# Substitutions in a minibinder against a thioredoxin-like protein

The surface covered by the binder lay along one helix of a thioredoxin-like protein from Adineta steineri, together with the loop preceding it and nearby loop and strand residues. The binder, 63 residues long, met this surface mainly with its third helix and the end of its first. All structures and outcomes described here were computed, not measured.

Target: MPPKPAPNPSICFARLGSIDAIEQEKQTQDKLVVLLLNIENPERASLEYRMVNWGQNFEHSHPVKLCKYIYTPDDPEAAANVTKALNINHQPTVIFLNNGKELDRITDFNESDPNRSHPLETDKIDQDEQRVKDKTIQLCDNVGK

Starting binder: MKSIDDIIDKFIKDISKFFNLSPESKEELRERAYEALEPKPKKYSEQYLVFIAIRIFLDFLDQ

Folding the sequences together gives this model.
């Protein structure tokens, strides 16, 4: 009886554990790296979920790699190093990287607003997701050229 | 407010529309979600409980 393969959605959204891992991905030349920096707080998980859901197909059709760094209380030194090195002031933040350079970032998502309500507001999360999609398409057009 | 079991059942059903999860994965997700949600004070809204379930799913995917 052949074993049933488990789904592996993490293939499309690599979780990075350190600033060193982030710097390694930043050097990628043939793909645009879309890096999500987010806290583990449940109230901030909606954009992250949308990127998992959307990104599975997007990575197969575009020269894009989705990565994330999630702040947890388990490794405060790594968190401090990432925050200092990348100058992170808001979460979620998305940073676009290629060929050793930061090309752009988005820091003012609706989900990062400390005054937002806590329901899953579809239209506000749709706006956040669309901003990431649009910037990704814009930037990946010239990657690997 | 719906029971914790109802919230988890709907959550698992909703994510299954987008992710092809094995029965074993669904059962593990249910167990993790129940353990995280069952002890929460009643002061948490149903919407916040859904946020916690989403976080549980994301953590499951990361492993």
């Amino acid at each position: 009886m052949p074993p049933k393969p488990a789904p592996n959605p993490s293939i499309c959204f690599a979780r990075l554990g350190s600033i060193d891992a982030i710097e390694q991905e930043k050097q990628t030349q043939d793909k645009l790296v879309v890096l999500l920096l987010n806290i583990e707080n449940p109230e901030r998980a909606s954009l992250e979920y949308r990127m998992v859901n959307w990104g599975q197909n997007f990575e197969h059709s575009h020269p894009v790699k989705l990565c994330k760094y999630i702040y947890t209380p388990d490794d405060p030194e790594a968190a401090a190093n990432v925050t200092k090195a990348l100058n992170i002031n808001h979460q979620p933040t998305v940073i676009f990287l290629n060929n050793g350079k930061e090309l752009d970032r988005i820091t003012d998502f609706n989900e990062s607003d400390p005054n937002r309500s806590h329901p899953l507001e579809t239209d506000k999360i749709d706006q956040d997701e669309q901003r990431v999609k649009d910037k990704t398409i814009q930037l990946c057009d010239n990657v690997g050229k | 407010m719906k029971s914790i079991d109802d919230i988890i059942d709907k959550f698992i059903k909703d994510i299954s529309k987008f992710f092809n999860l094995s029965p074993e994965s669904k059962e593990e997700l249910r167990e993790r979600a129940y353990e995280a949600l069952e002890p929460k004070p009643k002061k948490y809204s149903e919407q916040y409980l859904v946020f916690i379930a989403i976080r549980i799913f994301l953590d499951f995917l990361d492993q």

Each candidate was made from, and compared with, the reference: the best design up to that point, initially the starting binder.

1. Q47→T + L61→S shortened two side chains in the binder's third helix, which had touched target P119 and P9, respectively. The candidate was predicted to bind far worse. No reliable complex emerged, perhaps because the smaller residues gave too little support at opposite ends of the helix.

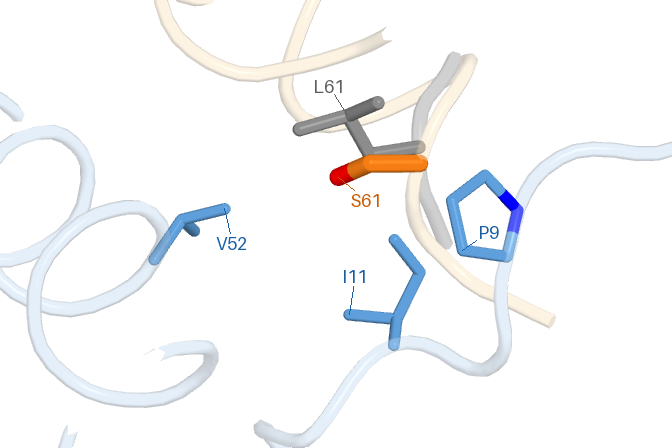
L61→S near target P9, I11 and V52, with the old side chain gray, the new one orange and target residues blue. Here and below, any dashes link polar atoms that lie close in one sampled model; only those that persist from model to model count as bonds in the text.

2. F19→V + R55→Y altered a binder loop residue lying against target P9, Y49, V52, N53 and Q56, and a third-helix arginine that touched target E40 and formed a salt bridge with E48. Computed binding fell sharply, and the binder could not be placed with confidence. Losing the broad ring, the charge pair or both could have been responsible.

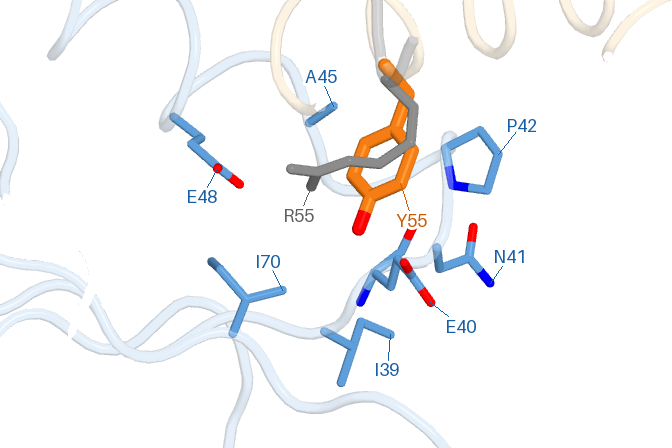
R55→Y near target E40, P42 and E48, with the candidate superimposed on the reference pose.

3. F51→L + D59→N changed two third-helix residues: F51 had rested against target P42, E43 and P119, while D59 lay near the like charge of target E40. The modelled interface improved greatly. Binder L51 kept only P42, but N59 hydrogen-bonded to target E40, and binder Y48 to target E43. Relief of charge repulsion was a plausible cause, though the smaller leucine may also have fitted better. This candidate became the reference.

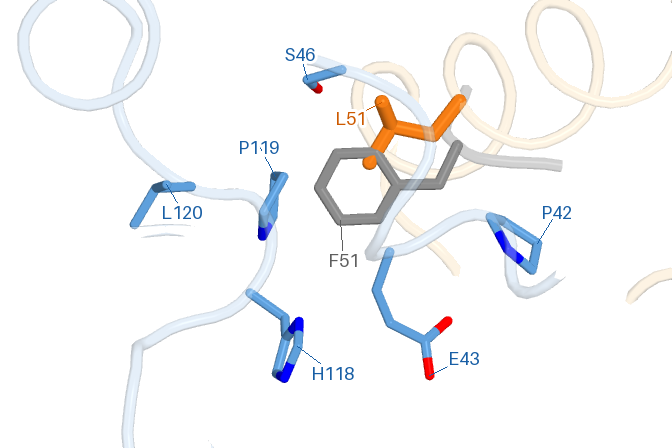
F51→L near target P42, E43 and P119.

4. F57→Y + L58→Y placed tyrosines in the third helix, where both old residues had touched target Y49, and L58 also A45 and E48. The pair was predicted to impair binding severely. No dependable arrangement was found; a snug site against the target helix may have lacked room for a ring or an added hydroxyl.

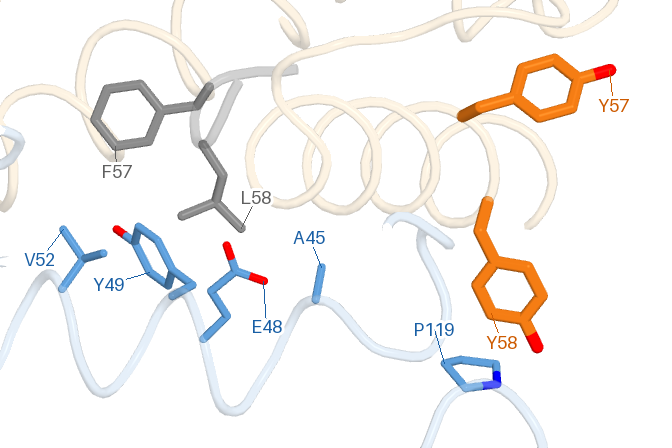
F57→Y + L58→Y near target A45, E48 and Y49, superimposed on the reference pose.

5. Y48→F + I54→F removed a hydroxyl and added a ring in the third helix. Binder Y48 had contacted target P42 and hydrogen-bonded to E43, and I54 had touched target Y49. The candidate was predicted to bind much worse, with its placement uncertain. Phenylalanine could not supply that hydrogen bond and may have been too bulky at position 54.

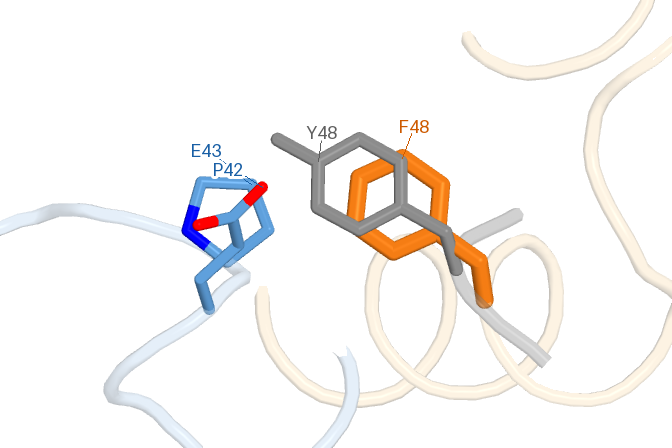
Y48→F beside target P42 and E43.

6. K10→R + F18→D modified the first helix. K10 had no persistent target contact, whereas F18 touched target N53 and made a backbone hydrogen bond with Q56. Computed binding went up. Binder D18 preserved these contacts and added a hydrogen bond to target Y49, while binder L51 reached target P119. Carboxylates are good acceptors for tyrosine hydroxyls, which suggested an explanation, although R10, still without steady contacts, could have acted indirectly. Both substitutions entered the reference.

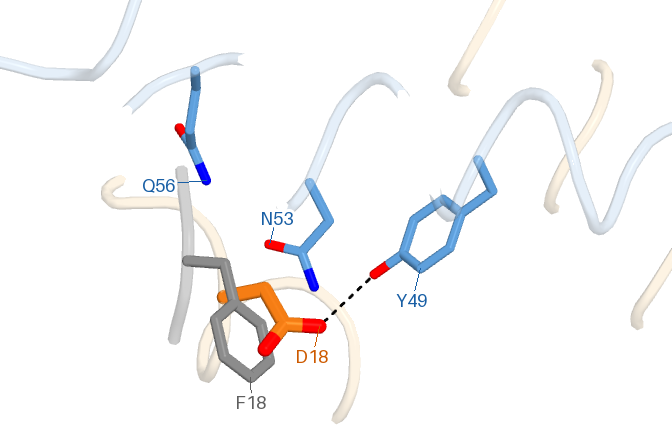
F18→D beside target Y49, N53 and Q56.

7. P41→F + I52→M replaced a second-helix proline with no lasting target contact and a third-helix isoleucine touching target P42. The candidate was predicted to bind better. Binder F41 made no steady contact either, M52 stayed against target P42, and binder I54 regained an earlier contact with target A45. These small differences did not clearly explain the gain. The candidate was adopted as the reference.

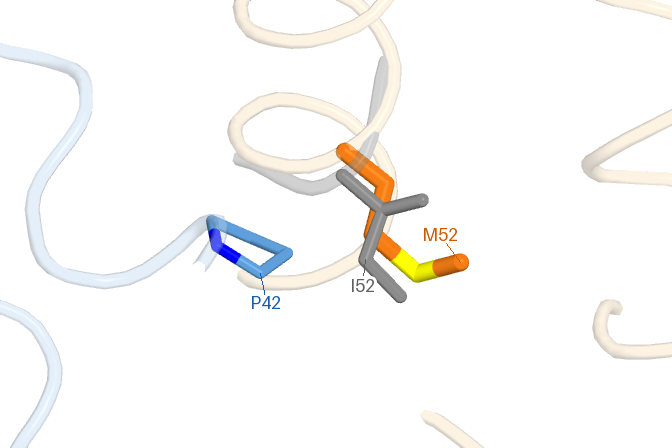
I52→M beside target P42.

8. L61→M + D62→E lengthened two residues at the end of the third helix. L61 by now only grazed target V52; D62 formed salt bridges with target R15 and K68, close to the like-charged E48. The modelled interface deteriorated. Binder M61 reached target P9, and E62 kept the bridges while also lying against K68. The contacts did not account for the decline, though longer, flexible side chains can cost more to immobilize.

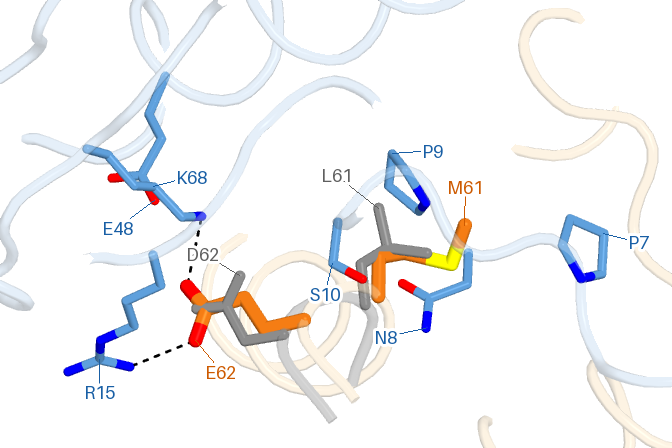
L61→M + D62→E near target P9, R15, E48 and K68.

9. F19→Y + R55→L changed the loop ring that covered target Y49, V52, N53 and Q56, and the arginine that paired with target E48 and now hydrogen-bonded to the E40 backbone. Computed binding dropped steeply. Binder Y19 hydrogen-bonded to the target N53 backbone but left Y49, which binder D18 also lost. L55 lay along target E40, N41 and P42 without the arginine's polar bonds. Both losses probably mattered.

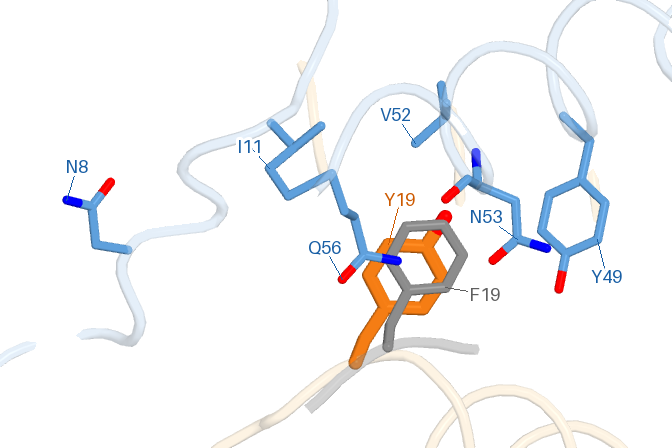
F19→Y near target Y49, V52, N53 and Q56.

10. D18→W + L61→I exchanged the binder's hydrogen-bond partner for target Y49 and the leucine that brushed target V52. The candidate was predicted to bind worse. Binder W18 retained target N53 and Q56 but not the bond to Y49; I61 touched target I11 and V52, and binder I54 lost target A45. Added nonpolar surface apparently did not make up for these losses.

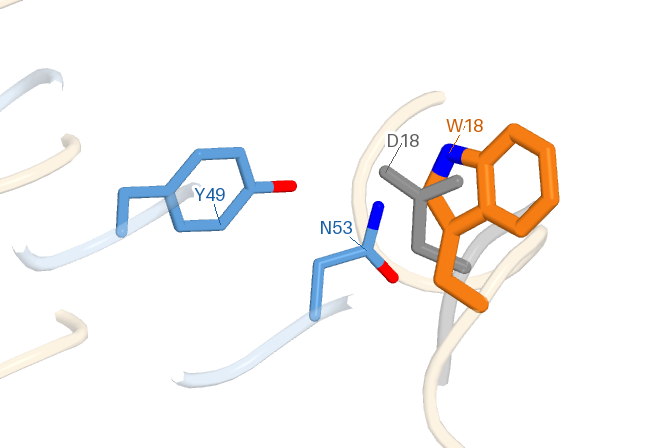
D18→W beside target Y49 and N53.

11. Q47→V + L61→D altered the third helix where it met target P119 and, faintly, V52. The modelled interface deteriorated markedly. Binder V47 shifted to target H118 and L120, D61 lay against target I11, and binder I54 lost target A45. A carboxylate beside a hydrophobic side chain was a likely liability, although the change at position 47 could equally have contributed.

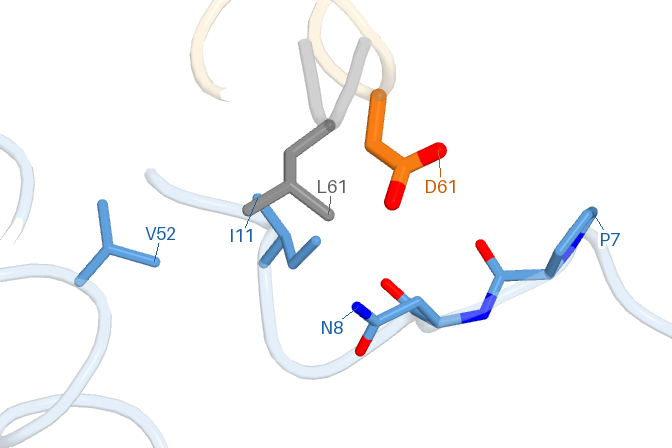
L61→D near target I11 and V52.

12. L21→F + L51→V enlarged a binder loop residue without steady target contact and shortened the leucine spanning target P42 and P119. Computed binding went down substantially. Binder F21 stayed clear of the target, V51 lost P119, and binder Y48 slipped from P42 toward E43. Despite new contacts elsewhere, including a hydrogen bond from binder D18 to target N53, valine may have filled the space between the prolines poorly; F21 might also have disturbed the fold.

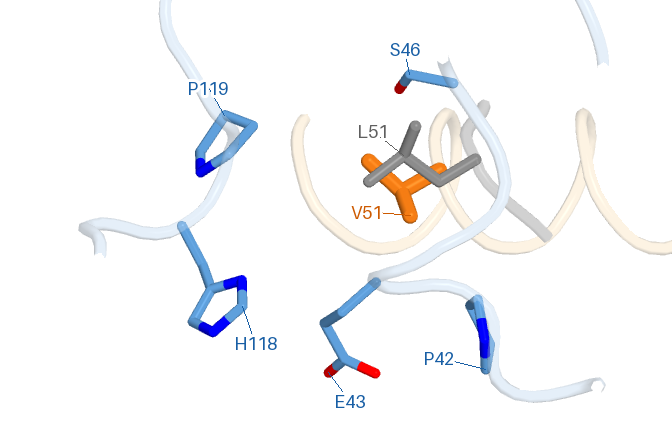
L51→V near target P42 and P119.

13. Y48→F + L51→M changed neighbors on the third helix that both touched target P42, with Y48 also bonded to E43 and L51 reaching P119. The pair was predicted to impair binding. Binder M51 kept both prolines and added target E43, while F48 touched P42 and E43 without hydrogen bonding. The missing hydroxyl was the apparent cost. Because this complex held together, I54→F seemed the more disruptive substitution in candidate 5.

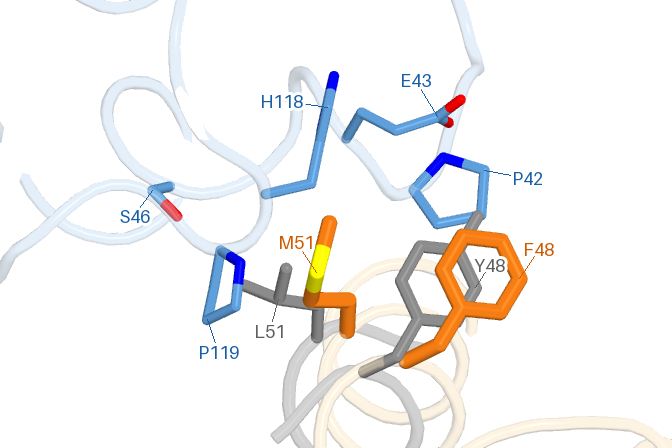
Y48→F + L51→M near target P42, E43 and P119.

14. F19→L + L58→M replaced two hydrophobic binder residues on the target helix: F19 against Y49, V52, N53 and Q56, and L58 against A45, E48 and Y49. The candidate was predicted to bind far worse. Binder M58 kept the leucine's partners, but L19 touched only target I11, and binder D18 lost all its target contacts. This suggested that the ring had held the end of the first helix in place.

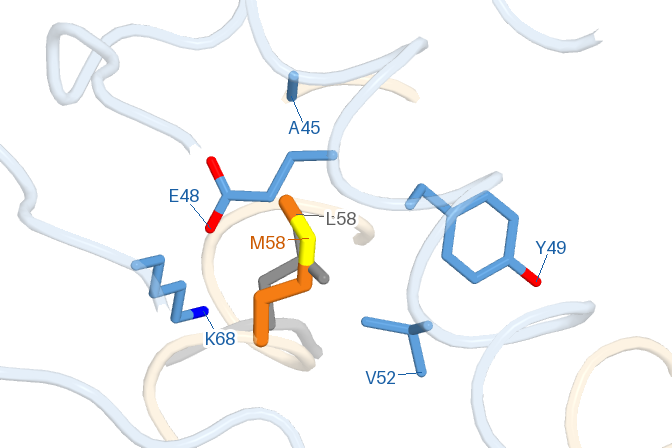
L58→M near target A45, E48 and Y49.

15. N20→E + R55→L changed a binder loop residue with no regular target partner and the arginine bonded to target E40 and E48. Computed binding went down. Binder E20 just reached target P7, and L55 spread over target E40, N41, P42 and A45 without polar bonds. Binder Y48 lost its hydrogen bond to target E43, and L51 lost target P119. The decline was milder than in candidate 9, hinting that F19→Y had done harm there.

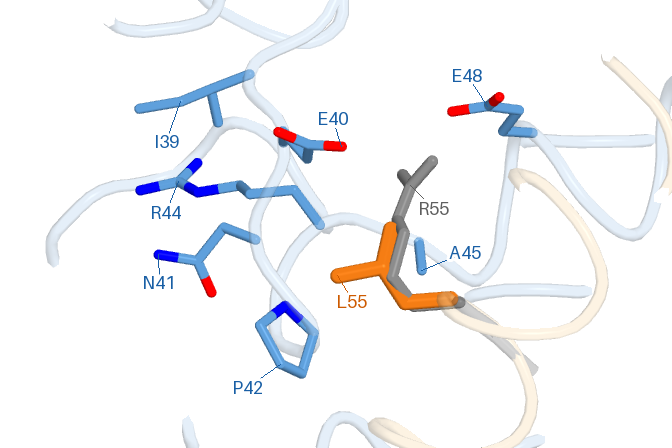
R55→L near target E40, P42, A45 and E48.

16. Y48→W + R55→W put tryptophans in place of the third-helix residues bonded to target E43 and to E40 and E48, respectively. The modelled interface deteriorated severely. Binder W48 moved to target E43, H118 and P119, and W55 covered E40, N41, P42 and A45. The old polar bonds vanished, and binder D18 switched its hydrogen bond from target Y49 to N53. Bulk seemed a poor substitute for polar pairing on this acidic patch.

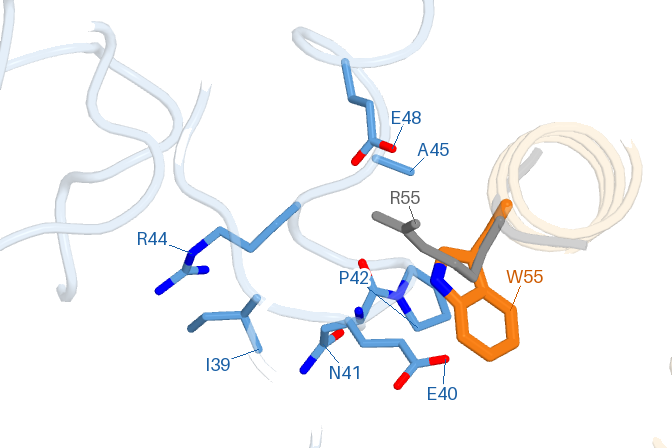
R55→W near target E40, P42, A45 and E48.

17. E28→M + R55→I replaced a second-helix glutamate lacking steady target contact and the arginine paired with target E48. The candidate was predicted to bind much worse. Binder M28 made no steady contact, and I55 touched target E40, N41, P42 and A45. The hydrogen bonds from binder D18 and Y48 to target Y49 and E43 disappeared. As with leucine and tryptophan, the likely fault was the missing positive charge.

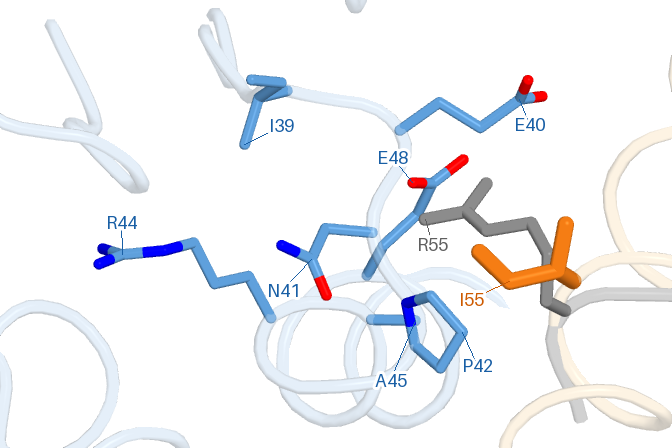
R55→I near target E40, P42, A45 and E48.

18. F19→S + L58→W shrank the binder residue covering target Y49, V52, N53 and Q56 and enlarged the one against A45, E48 and Y49. Computed binding fell heavily, and no trustworthy complex was obtained. Serine presumably left the ring's site unfilled, while tryptophan may have crowded the target helix.

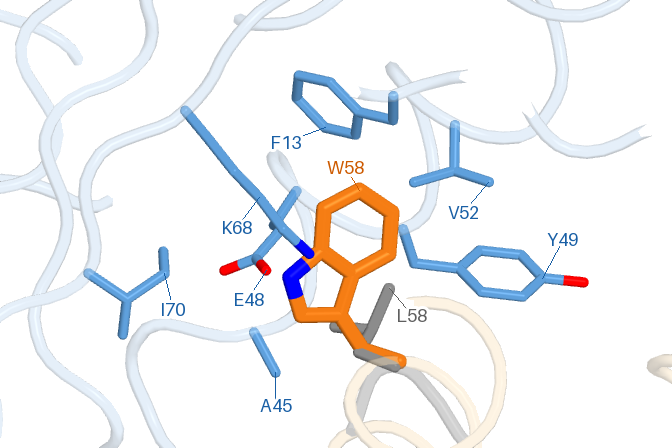
L58→W near target A45, E48 and Y49, superimposed on the reference pose.

Candidate 7 was the best design overall, carrying K10→R + F18→D + P41→F + F51→L + I52→M + D59→N. It was predicted to bind far better than the starting binder, with a confidently modelled interface.

Final binder: MKSIDDIIDRFIKDISKDFNLSPESKEELRERAYEALEPKFKKYSEQYLVLMAIRIFLNFLDQ

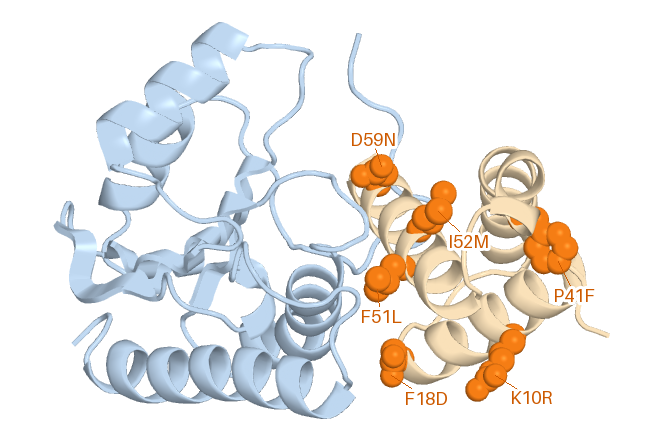
The final complex, with the target pale blue, the binder pale orange and the substituted side chains as orange spheres.

Because substitutions came in pairs, preferences at single positions remained inferences. Along the target helix, the predictions favored hydrophobic cover of Y49 by binder I15, F19, I54, F57 and L58, with a small hydrogen-bond acceptor, D18, alongside. Every candidate that replaced F19 fared far worse, as did those with aromatic rings at binder position 54 or 58.

At the target's acidic loop and E48, the predictions favored polar partners: binder R55 for E40 and E48, the Y48 hydroxyl for E43, and neutral asparagine over aspartate at binder position 59, although its hydrogen bond did not persist in the final model. Binder L51 suited the space between target P42 and P119, flanked by Q47 and M52, and D62 paired with target R15 and K68. The changes to avoid were shrinking the ring at binder position 19, crowding the target helix, placing a negative charge near target E40 or I11, and trading salt bridges or hydrogen bonds for extra nonpolar contact.